# Changing a nanobody against a metallo-beta-lactamase domain-containing protein

The target was a metallo-beta-lactamase domain-containing protein from the Terrabacteria group.

Target sequence: MANELSGNVKPIAPGDRIEAAGIKIEAVPAYNTVESRLEAHPQRNRWVGYVLELGGRTYYHAGDTDHLPELERLRSEVAFVPIGGTFTMDADEAAGLVKKISPKVAVPMHYGFVVGSKTDAQRFKKAARPVEVAILTPTNAFKQ

Starting nanobody, numbered sequentially like the target: EVQLVESGGGLVQAGGSLRLSCVASGINISNQLLAWYRQPPGNERDWVATIIGPLPLYADSVKGRFTVSRDNAKNTLYLQMNSLEPEDTATYYCWDLDNNIWGQGTLVTVSS

Structure prediction before any mutation:
Amino acid sequence: MANELSGNVKPIAPGDRIEAAGIKIEAVPAYNTVESRLEAHPQRNRWVGYVLELGGRTYYHAGDTDHLPELERLRSEVAFVPIGGTFTMDADEAAGLVKKISPKVAVPMHYGFVVGSKTDAQRFKKAARPVEVAILTPTNAFKQ
Amino acid sequence: EVQLVESGGGLVQAGGSLRLSCVASGINISNQLLAWYRQPPGNERDWVATIIGPLPLYADSVKGRFTVSRDNAKNTLYLQMNSLEPEDTATYYCWDLDNNIWGQGTLVTVSS
């Protein structure tokens, strides 16, 4: 049986919901509001972050976004937020968002073009207190 | 146009290992939400593993035996399957959540 997914590919947009065996997904807005980076992720593009339910737990993946008021109502057990600063929130801005969401654990993304720039991730950890922050090492994808 | 092509399936004895690949084209898989699903014969498609940013997540039935990873330079998602059991027999699919696209699948058969 061919499923409806094979012939009708459309980009997911804010407000969309997808349910597939064992995973529930809600798309949420992701865009910039800070003047200096507005055009990196403009609201008119309707790009998204995600709230996922997997294995009885909830995860928020912010995508590339500033701190939007509509994100403050999100609740998740784990939140992945950008802290890069140039095209997205910096560490202090992201800390403000995760304090509003109050996840059990926040995970910084997109920090430092220099991967060893732990200063941004440590700055985020300090600023986000009392929210627990996990600074994760990416899964090694280069095995042959 | 976005395509996902799975490979690496085959026949293997119980206790054996296989590594599945999902090569993407038309997208860059960096920061995409990607998942492995499987469809056992005569059954519905079940979630196997997802990678969210740097975090791998697994269904309880495969934890400790399967490892999901991605190689951004090769634009490829992997599923390393160890300690295979007959109940792991299925067609394995990769799914790109952002574009809502599935691959064609690769058949894994685990003999007892």

All structures and binding outcomes described here were predicted by computer rather than measured.

## 1. N100D

The change N100D, in the binder's CDR3 loop, was predicted to be deleterious. It replaced a neutral amide with a negative charge of similar size. Neither the starting design nor this variant could be placed reliably on the target, so no contact explained the drop.

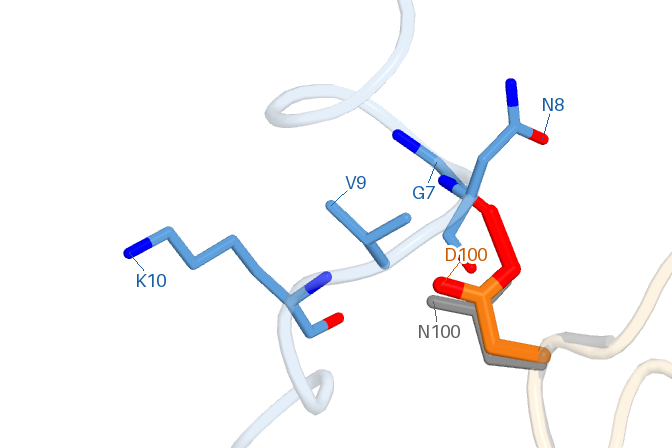
N100D near target G7, N8, V9 and K10, with the old binder overlaid on the new pose (old side chain gray, new orange, target residues blue). Only one of the repeated predictions is pictured each time, with dashes for its possible hydrogen bonds; the discussion ignores those that don't recur across predictions.

## 2. L55F

With L55F in CDR2, the variant scored below the starting design. Phenylalanine kept the position hydrophobic but brought a larger, flat ring. The binder's placement remained uncertain, leaving the cause open.

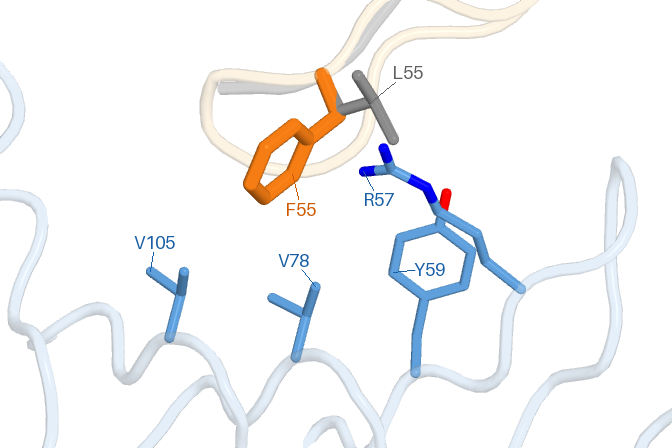
L55F with target R57, Y59, V78 and V105, the old binder superimposed on the new pose.

## 3. P54R, P56T and N100D

Combining P54R and P56T in CDR2 with N100D in CDR3 was predicted to be deleterious. Removing two prolines may have loosened CDR2, but two charges arrived as well. No dependable pose emerged, and the loss could not be assigned to one change.

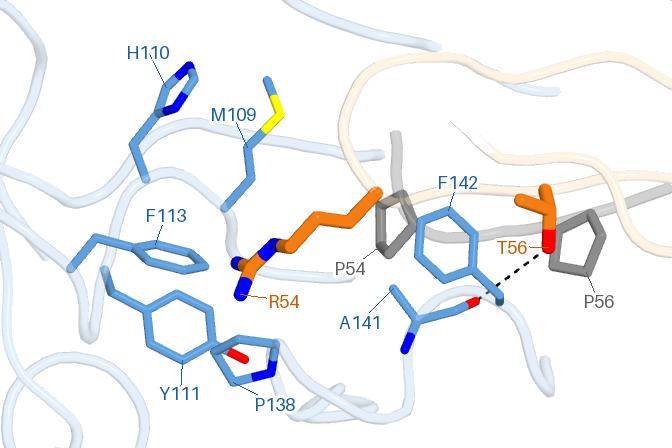
P54R and P56T with target M109, H110, Y111, F113, P138, A141 and F142.

## 4. L33R

The CDR1 change L33R scored below the running best, still the starting design. A hydrophobic side chain became long and positively charged, which is generally costly if it must be buried. Without a settled pose, that explanation could not be checked.

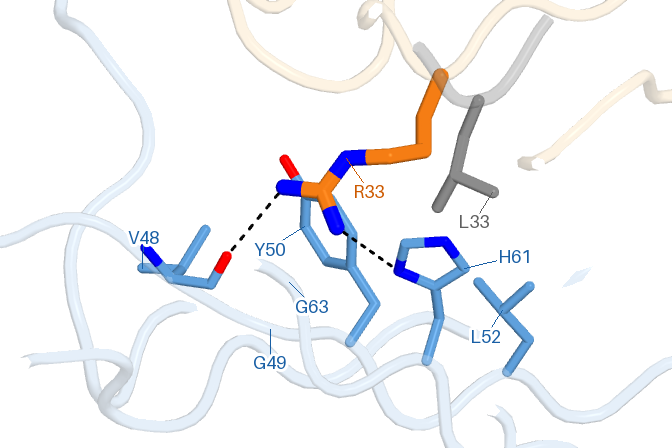
L33R among target V48, G49, Y50, L52, H61 and G63.

## 5. I52L, G53P and L57F

Together, the CDR2 changes I52L, G53P and L57F were predicted to be neutral, and they were not kept. They reshaped two hydrophobic side chains and restricted the backbone at a former glycine. The binder still lacked a well-defined site, and opposing effects may have cancelled.

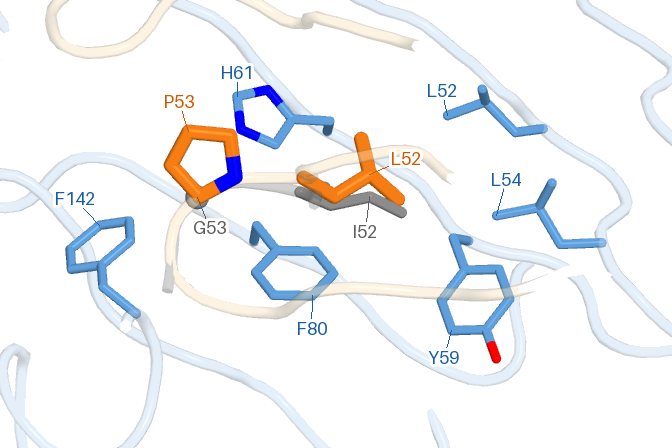
I52L and G53P with target L52, L54, Y59, H61, F80 and F142.

## 6. L97Y

In CDR3, L97Y was predicted to be deleterious. Tyrosine introduced an aromatic ring tipped with a hydroxyl, a group that usually needs water or a hydrogen-bond partner. The modelled complex was too uncertain to show whether it found either.

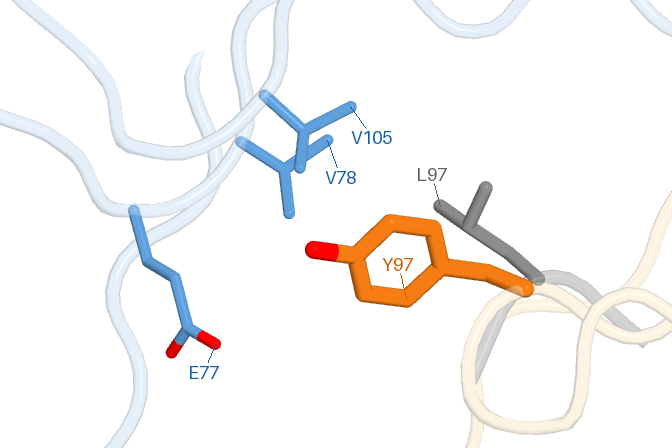
L97Y with target E77, V78 and V105, the old binder overlaid on the new pose.

## 7. L55I

The L55I variant scored below the starting design. This CDR2 change preserved size and hydrophobicity while moving the side chain's branch closer to the backbone. There were no trustworthy contacts to say why that mattered.

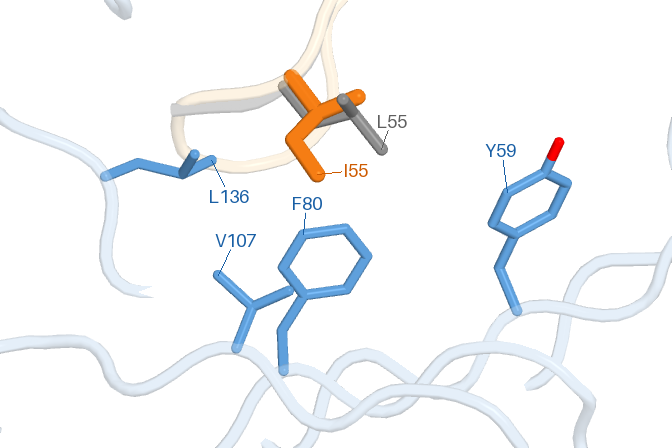
L55I alongside target Y59, F80, V107 and L136.

## 8. L57R

Introducing L57R into CDR2 was predicted to be deleterious. Arginine traded a compact hydrophobic group for a flexible, charged one. How the binder met the target stayed unresolved.

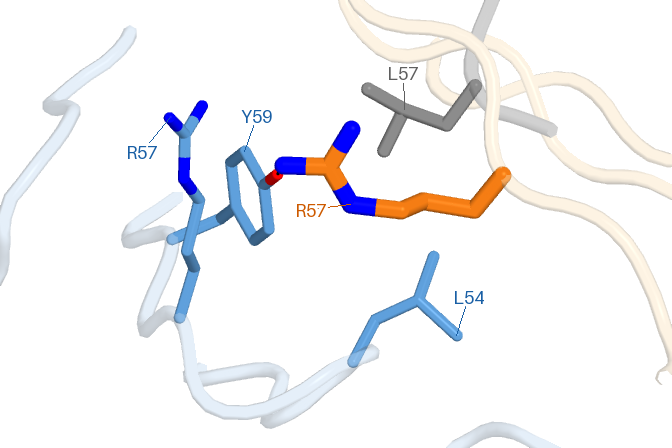
L57R near target L54, R57 and Y59.

## 9. I52T

With I52T in CDR2, the binder scored below the running best. Threonine retained isoleucine's branching but was smaller and more polar. Lost hydrophobic surface was a possible cause, though neither design had a reliable pose.

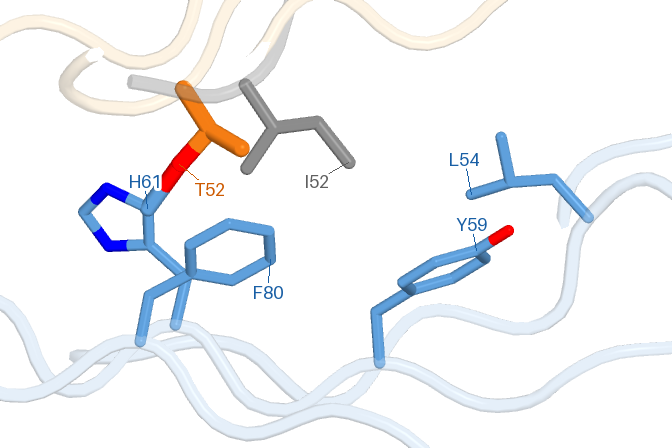
I52T with target L54, Y59, H61 and F80.

## 10. L33N

The CDR1 change L33N was predicted to be deleterious. Asparagine offered roughly leucine's shape with a polar end. Placement was again uncertain, but the losses with both arginine and asparagine suggested that polarity was unwelcome here.

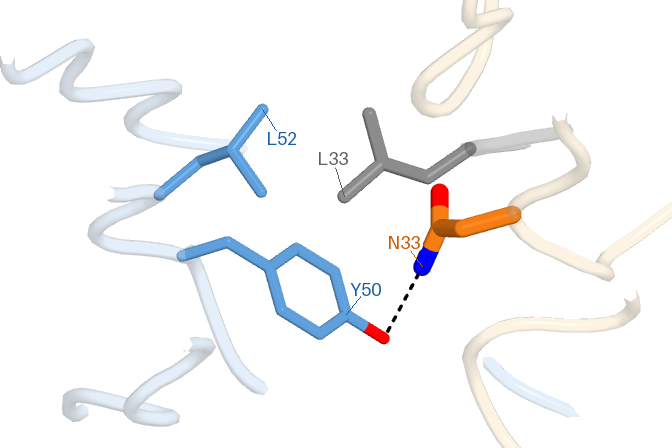
L33N beside target Y50 and L52.

## 11. L55T

The L55T variant scored below the starting design, which remained the running best. No convincing pose appeared. Larger, differently branched and more polar replacements had now all fared worse at this CDR2 position, suggesting a preference for leucine itself.

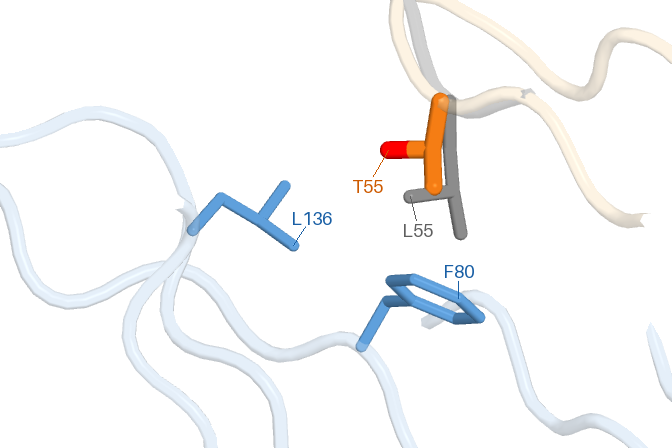
L55T with target F80 and L136, the old binder superimposed on the new pose.

## 12. P56T, L97F and D98N

The combination of P56T in CDR2 with L97F and D98N in CDR3 was predicted to be strongly beneficial and became the running best. Where the starting design had no dependable contacts, this variant had a defined interface. Binder F97 lay against target I12, I18, I25, A27 and Y50, a largely hydrophobic patch formed mostly by strands. Binder N98 made a backbone-to-backbone hydrogen bond with target I12, and both packed against and hydrogen-bonded to target Y50. Binder T56 only grazed target Q144.

A nonpolar ring plausibly suited that patch, and the extra hydroxyl might explain why L97Y had fared differently. Removing the charge at binder position 98 may also have eased burial. However, none of the three changes was tested alone, so the gain belonged to the set.

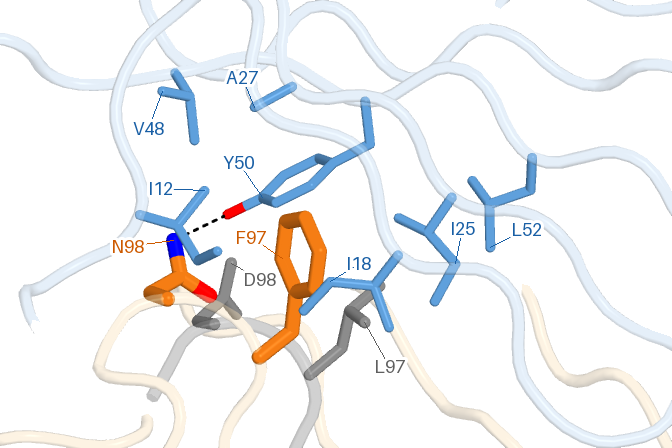
L97F and D98N with target I12, I18, I25, A27, V48, Y50 and L52.

## 13. W95Y

The CDR3 change W95Y scored far below the running best. Tryptophan had rested on target I18 and I25, whereas tyrosine held no consistent contact. Binder F97 also lost its packing against target I12, A27 and Y50. New contacts, from binder N98 to target I12 and binder I101 to target V9, did not compensate. The broad tryptophan ring probably both covered the isoleucines and helped keep F97 seated.

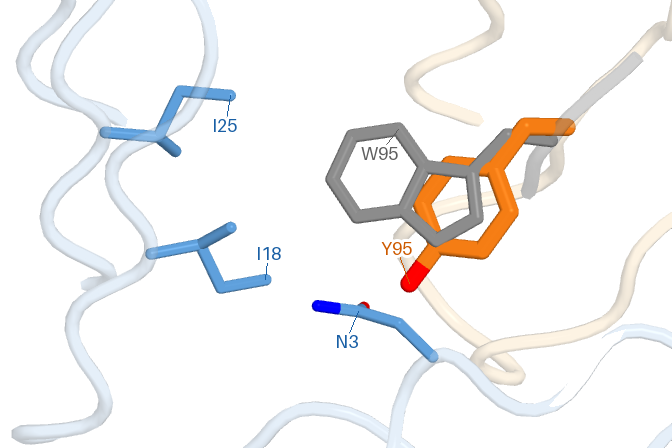
W95Y with target N3, I18 and I25.

## 14. L33I, T56S and Y58M

Making L33I in CDR1 along with T56S and Y58M in CDR2 was predicted to be strongly deleterious. Beforehand, binder L33 had packed against target I25, Y50 and L52. The backbone of binder Y58 had hydrogen-bonded to target Q144, which binder T56 brushed. Afterwards the binder could no longer be placed with confidence. Altered branching at position 33 may have spoiled a close fit, but either CDR2 change could also have been responsible.

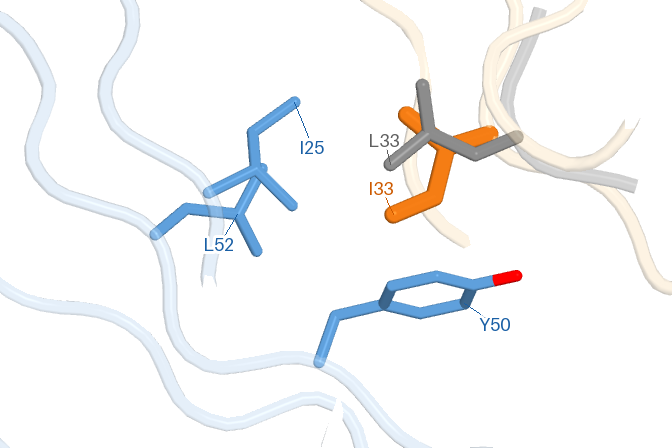
L33I beside target I25, Y50 and L52.

## 15. G53A

With G53A in CDR2, the variant scored above the running best and replaced it. Glycine had made only glancing contact with target H61, while alanine's backbone formed a hydrogen bond to it. Because alanine permits fewer backbone conformations, it may have steadied the loop in a suitable shape. Proline had been tried here only alongside other changes, so it offered no clean comparison. Elsewhere, binder Y93 gained packing against target M1, and binder N100 lost its packing against target I12.

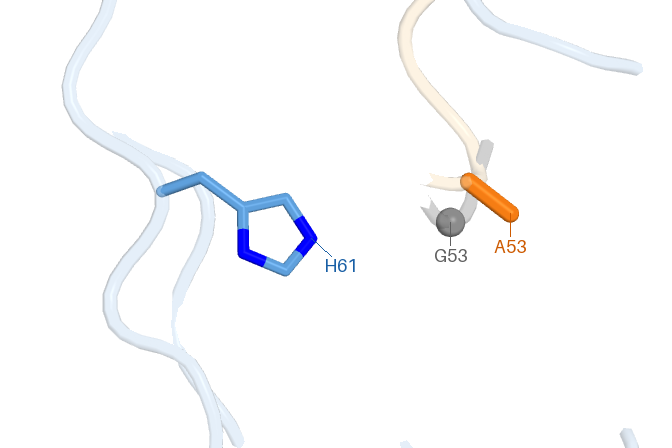
G53A next to target H61.

## 16. Q32H

The CDR1 change Q32H was predicted to be beneficial and was carried forward. Glutamine and histidine each only skimmed target Y50, so local contacts did not explain the gain. The differences lay in the framework: binder V2 now touched target V9, and binder Y37 hydrogen-bonded to the backbone of target A20 and packed against A21. The contact between binder Y93 and target M1 disappeared. Histidine may have acted indirectly by adjusting how the nanobody sat.

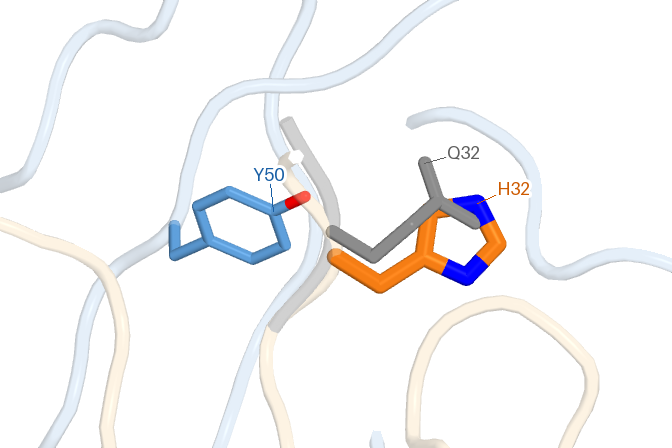
Q32H next to target Y50.

## 17. L55Q

In CDR2, L55Q scored far below the running best. Leucine had packed against target Y59 and F80, while glutamine met target H61 and F80 in a shifted pose. Binder A53 lost its hydrogen bond to target H61, and binder P54 came away from target F80 and L136.

Some contacts were gained: binder I52 packed against target L52 and formed a backbone hydrogen bond to target H61, and binder W95 reached target A20. Even so, a polar amide seemed a poor match for this aromatic surface, consistent with the earlier preference for leucine.

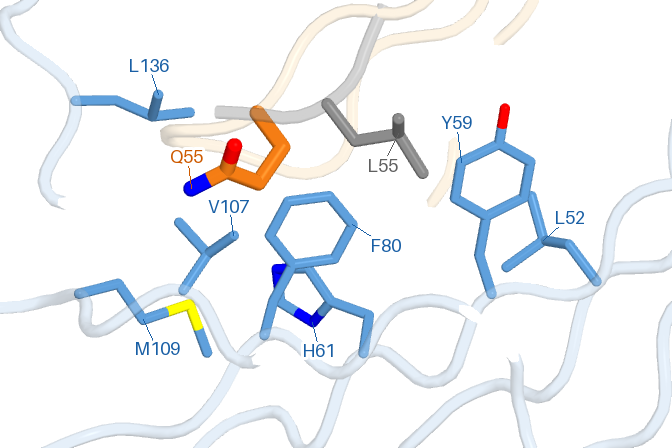
L55Q among target L52, Y59, H61, F80, V107, M109 and L136.

## 18. L57M

The CDR2 change L57M was predicted to be neutral, and leucine was retained. Methionine preserved the packing against target Y59 and Q144 and also reached target L54, while binder T56 gained a backbone-to-backbone hydrogen bond with target Q144. The position apparently tolerated another hydrophobic side chain of similar size, but the added contacts brought no clear advantage.

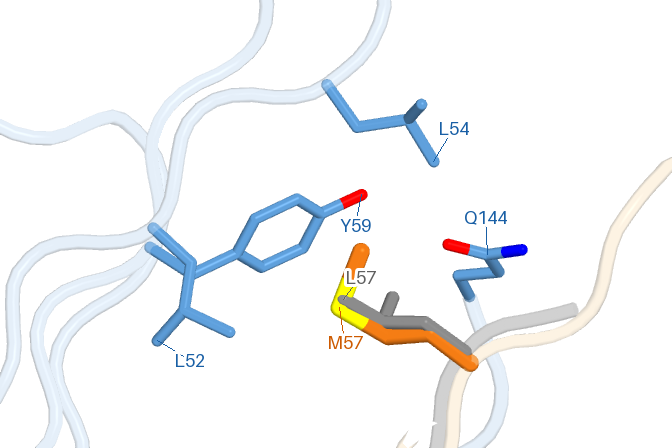
L57M with target L52, L54, Y59 and Q144.

## The best design and what the predictions favored

Variant 16 was the best overall and scored far above the start. It carried Q32H, G53A, P56T, L97F and D98N.

Final sequence: EVQLVESGGGLVQAGGSLRLSCVASGINISNHLLAWYRQPPGNERDWVATIIAPLTLYADSVKGRFTVSRDNAKNTLYLQMNSLEPEDTATYYCWDFNNNIWGQGTLVTVSS

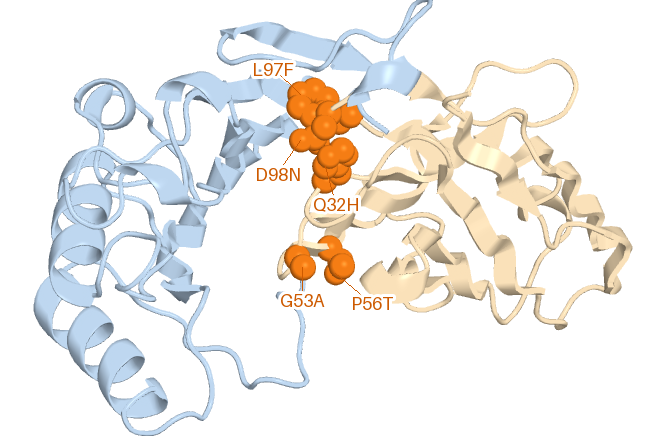
The whole final complex, with the target pale blue, the binder pale orange and side chains that differ from the start as orange spheres.

The predictions favored a binder that covered the target's hydrophobic strand residues with well-fitting nonpolar side chains. In CDR3, that meant a large aromatic W95 on target I18 and I25, with F97 on the patch extending to target I12, A27 and Y50. Neutral N98 supplied hydrogen bonds alongside them. In CDR1, L33 covered target I25, Y50 and L52, and histidine was preferred to glutamine at position 32 despite little direct contact.

In CDR2, the favored arrangement put I52 against target Y50 and H61, a small A53 with its backbone bonded to target H61, and P54 on target F80, M109 and L136. Binder L55 met target Y59 and F80, T56 hydrogen-bonded to the backbone of target F142, and position 57 accepted leucine or methionine. Framework aromatics extended the interface, with Y37 on target A20 and A21, and W47 on target I23 and L54.

The predictions argued against shrinking binder W95 to tyrosine or replacing L55, where even hydrophobic substitutes scored lower. Polar or charged replacements at binder positions 33, 52 and 57, tyrosine at 97 and aspartate at 100 were also disfavored, although that evidence came from designs whose placement on the target was uncertain.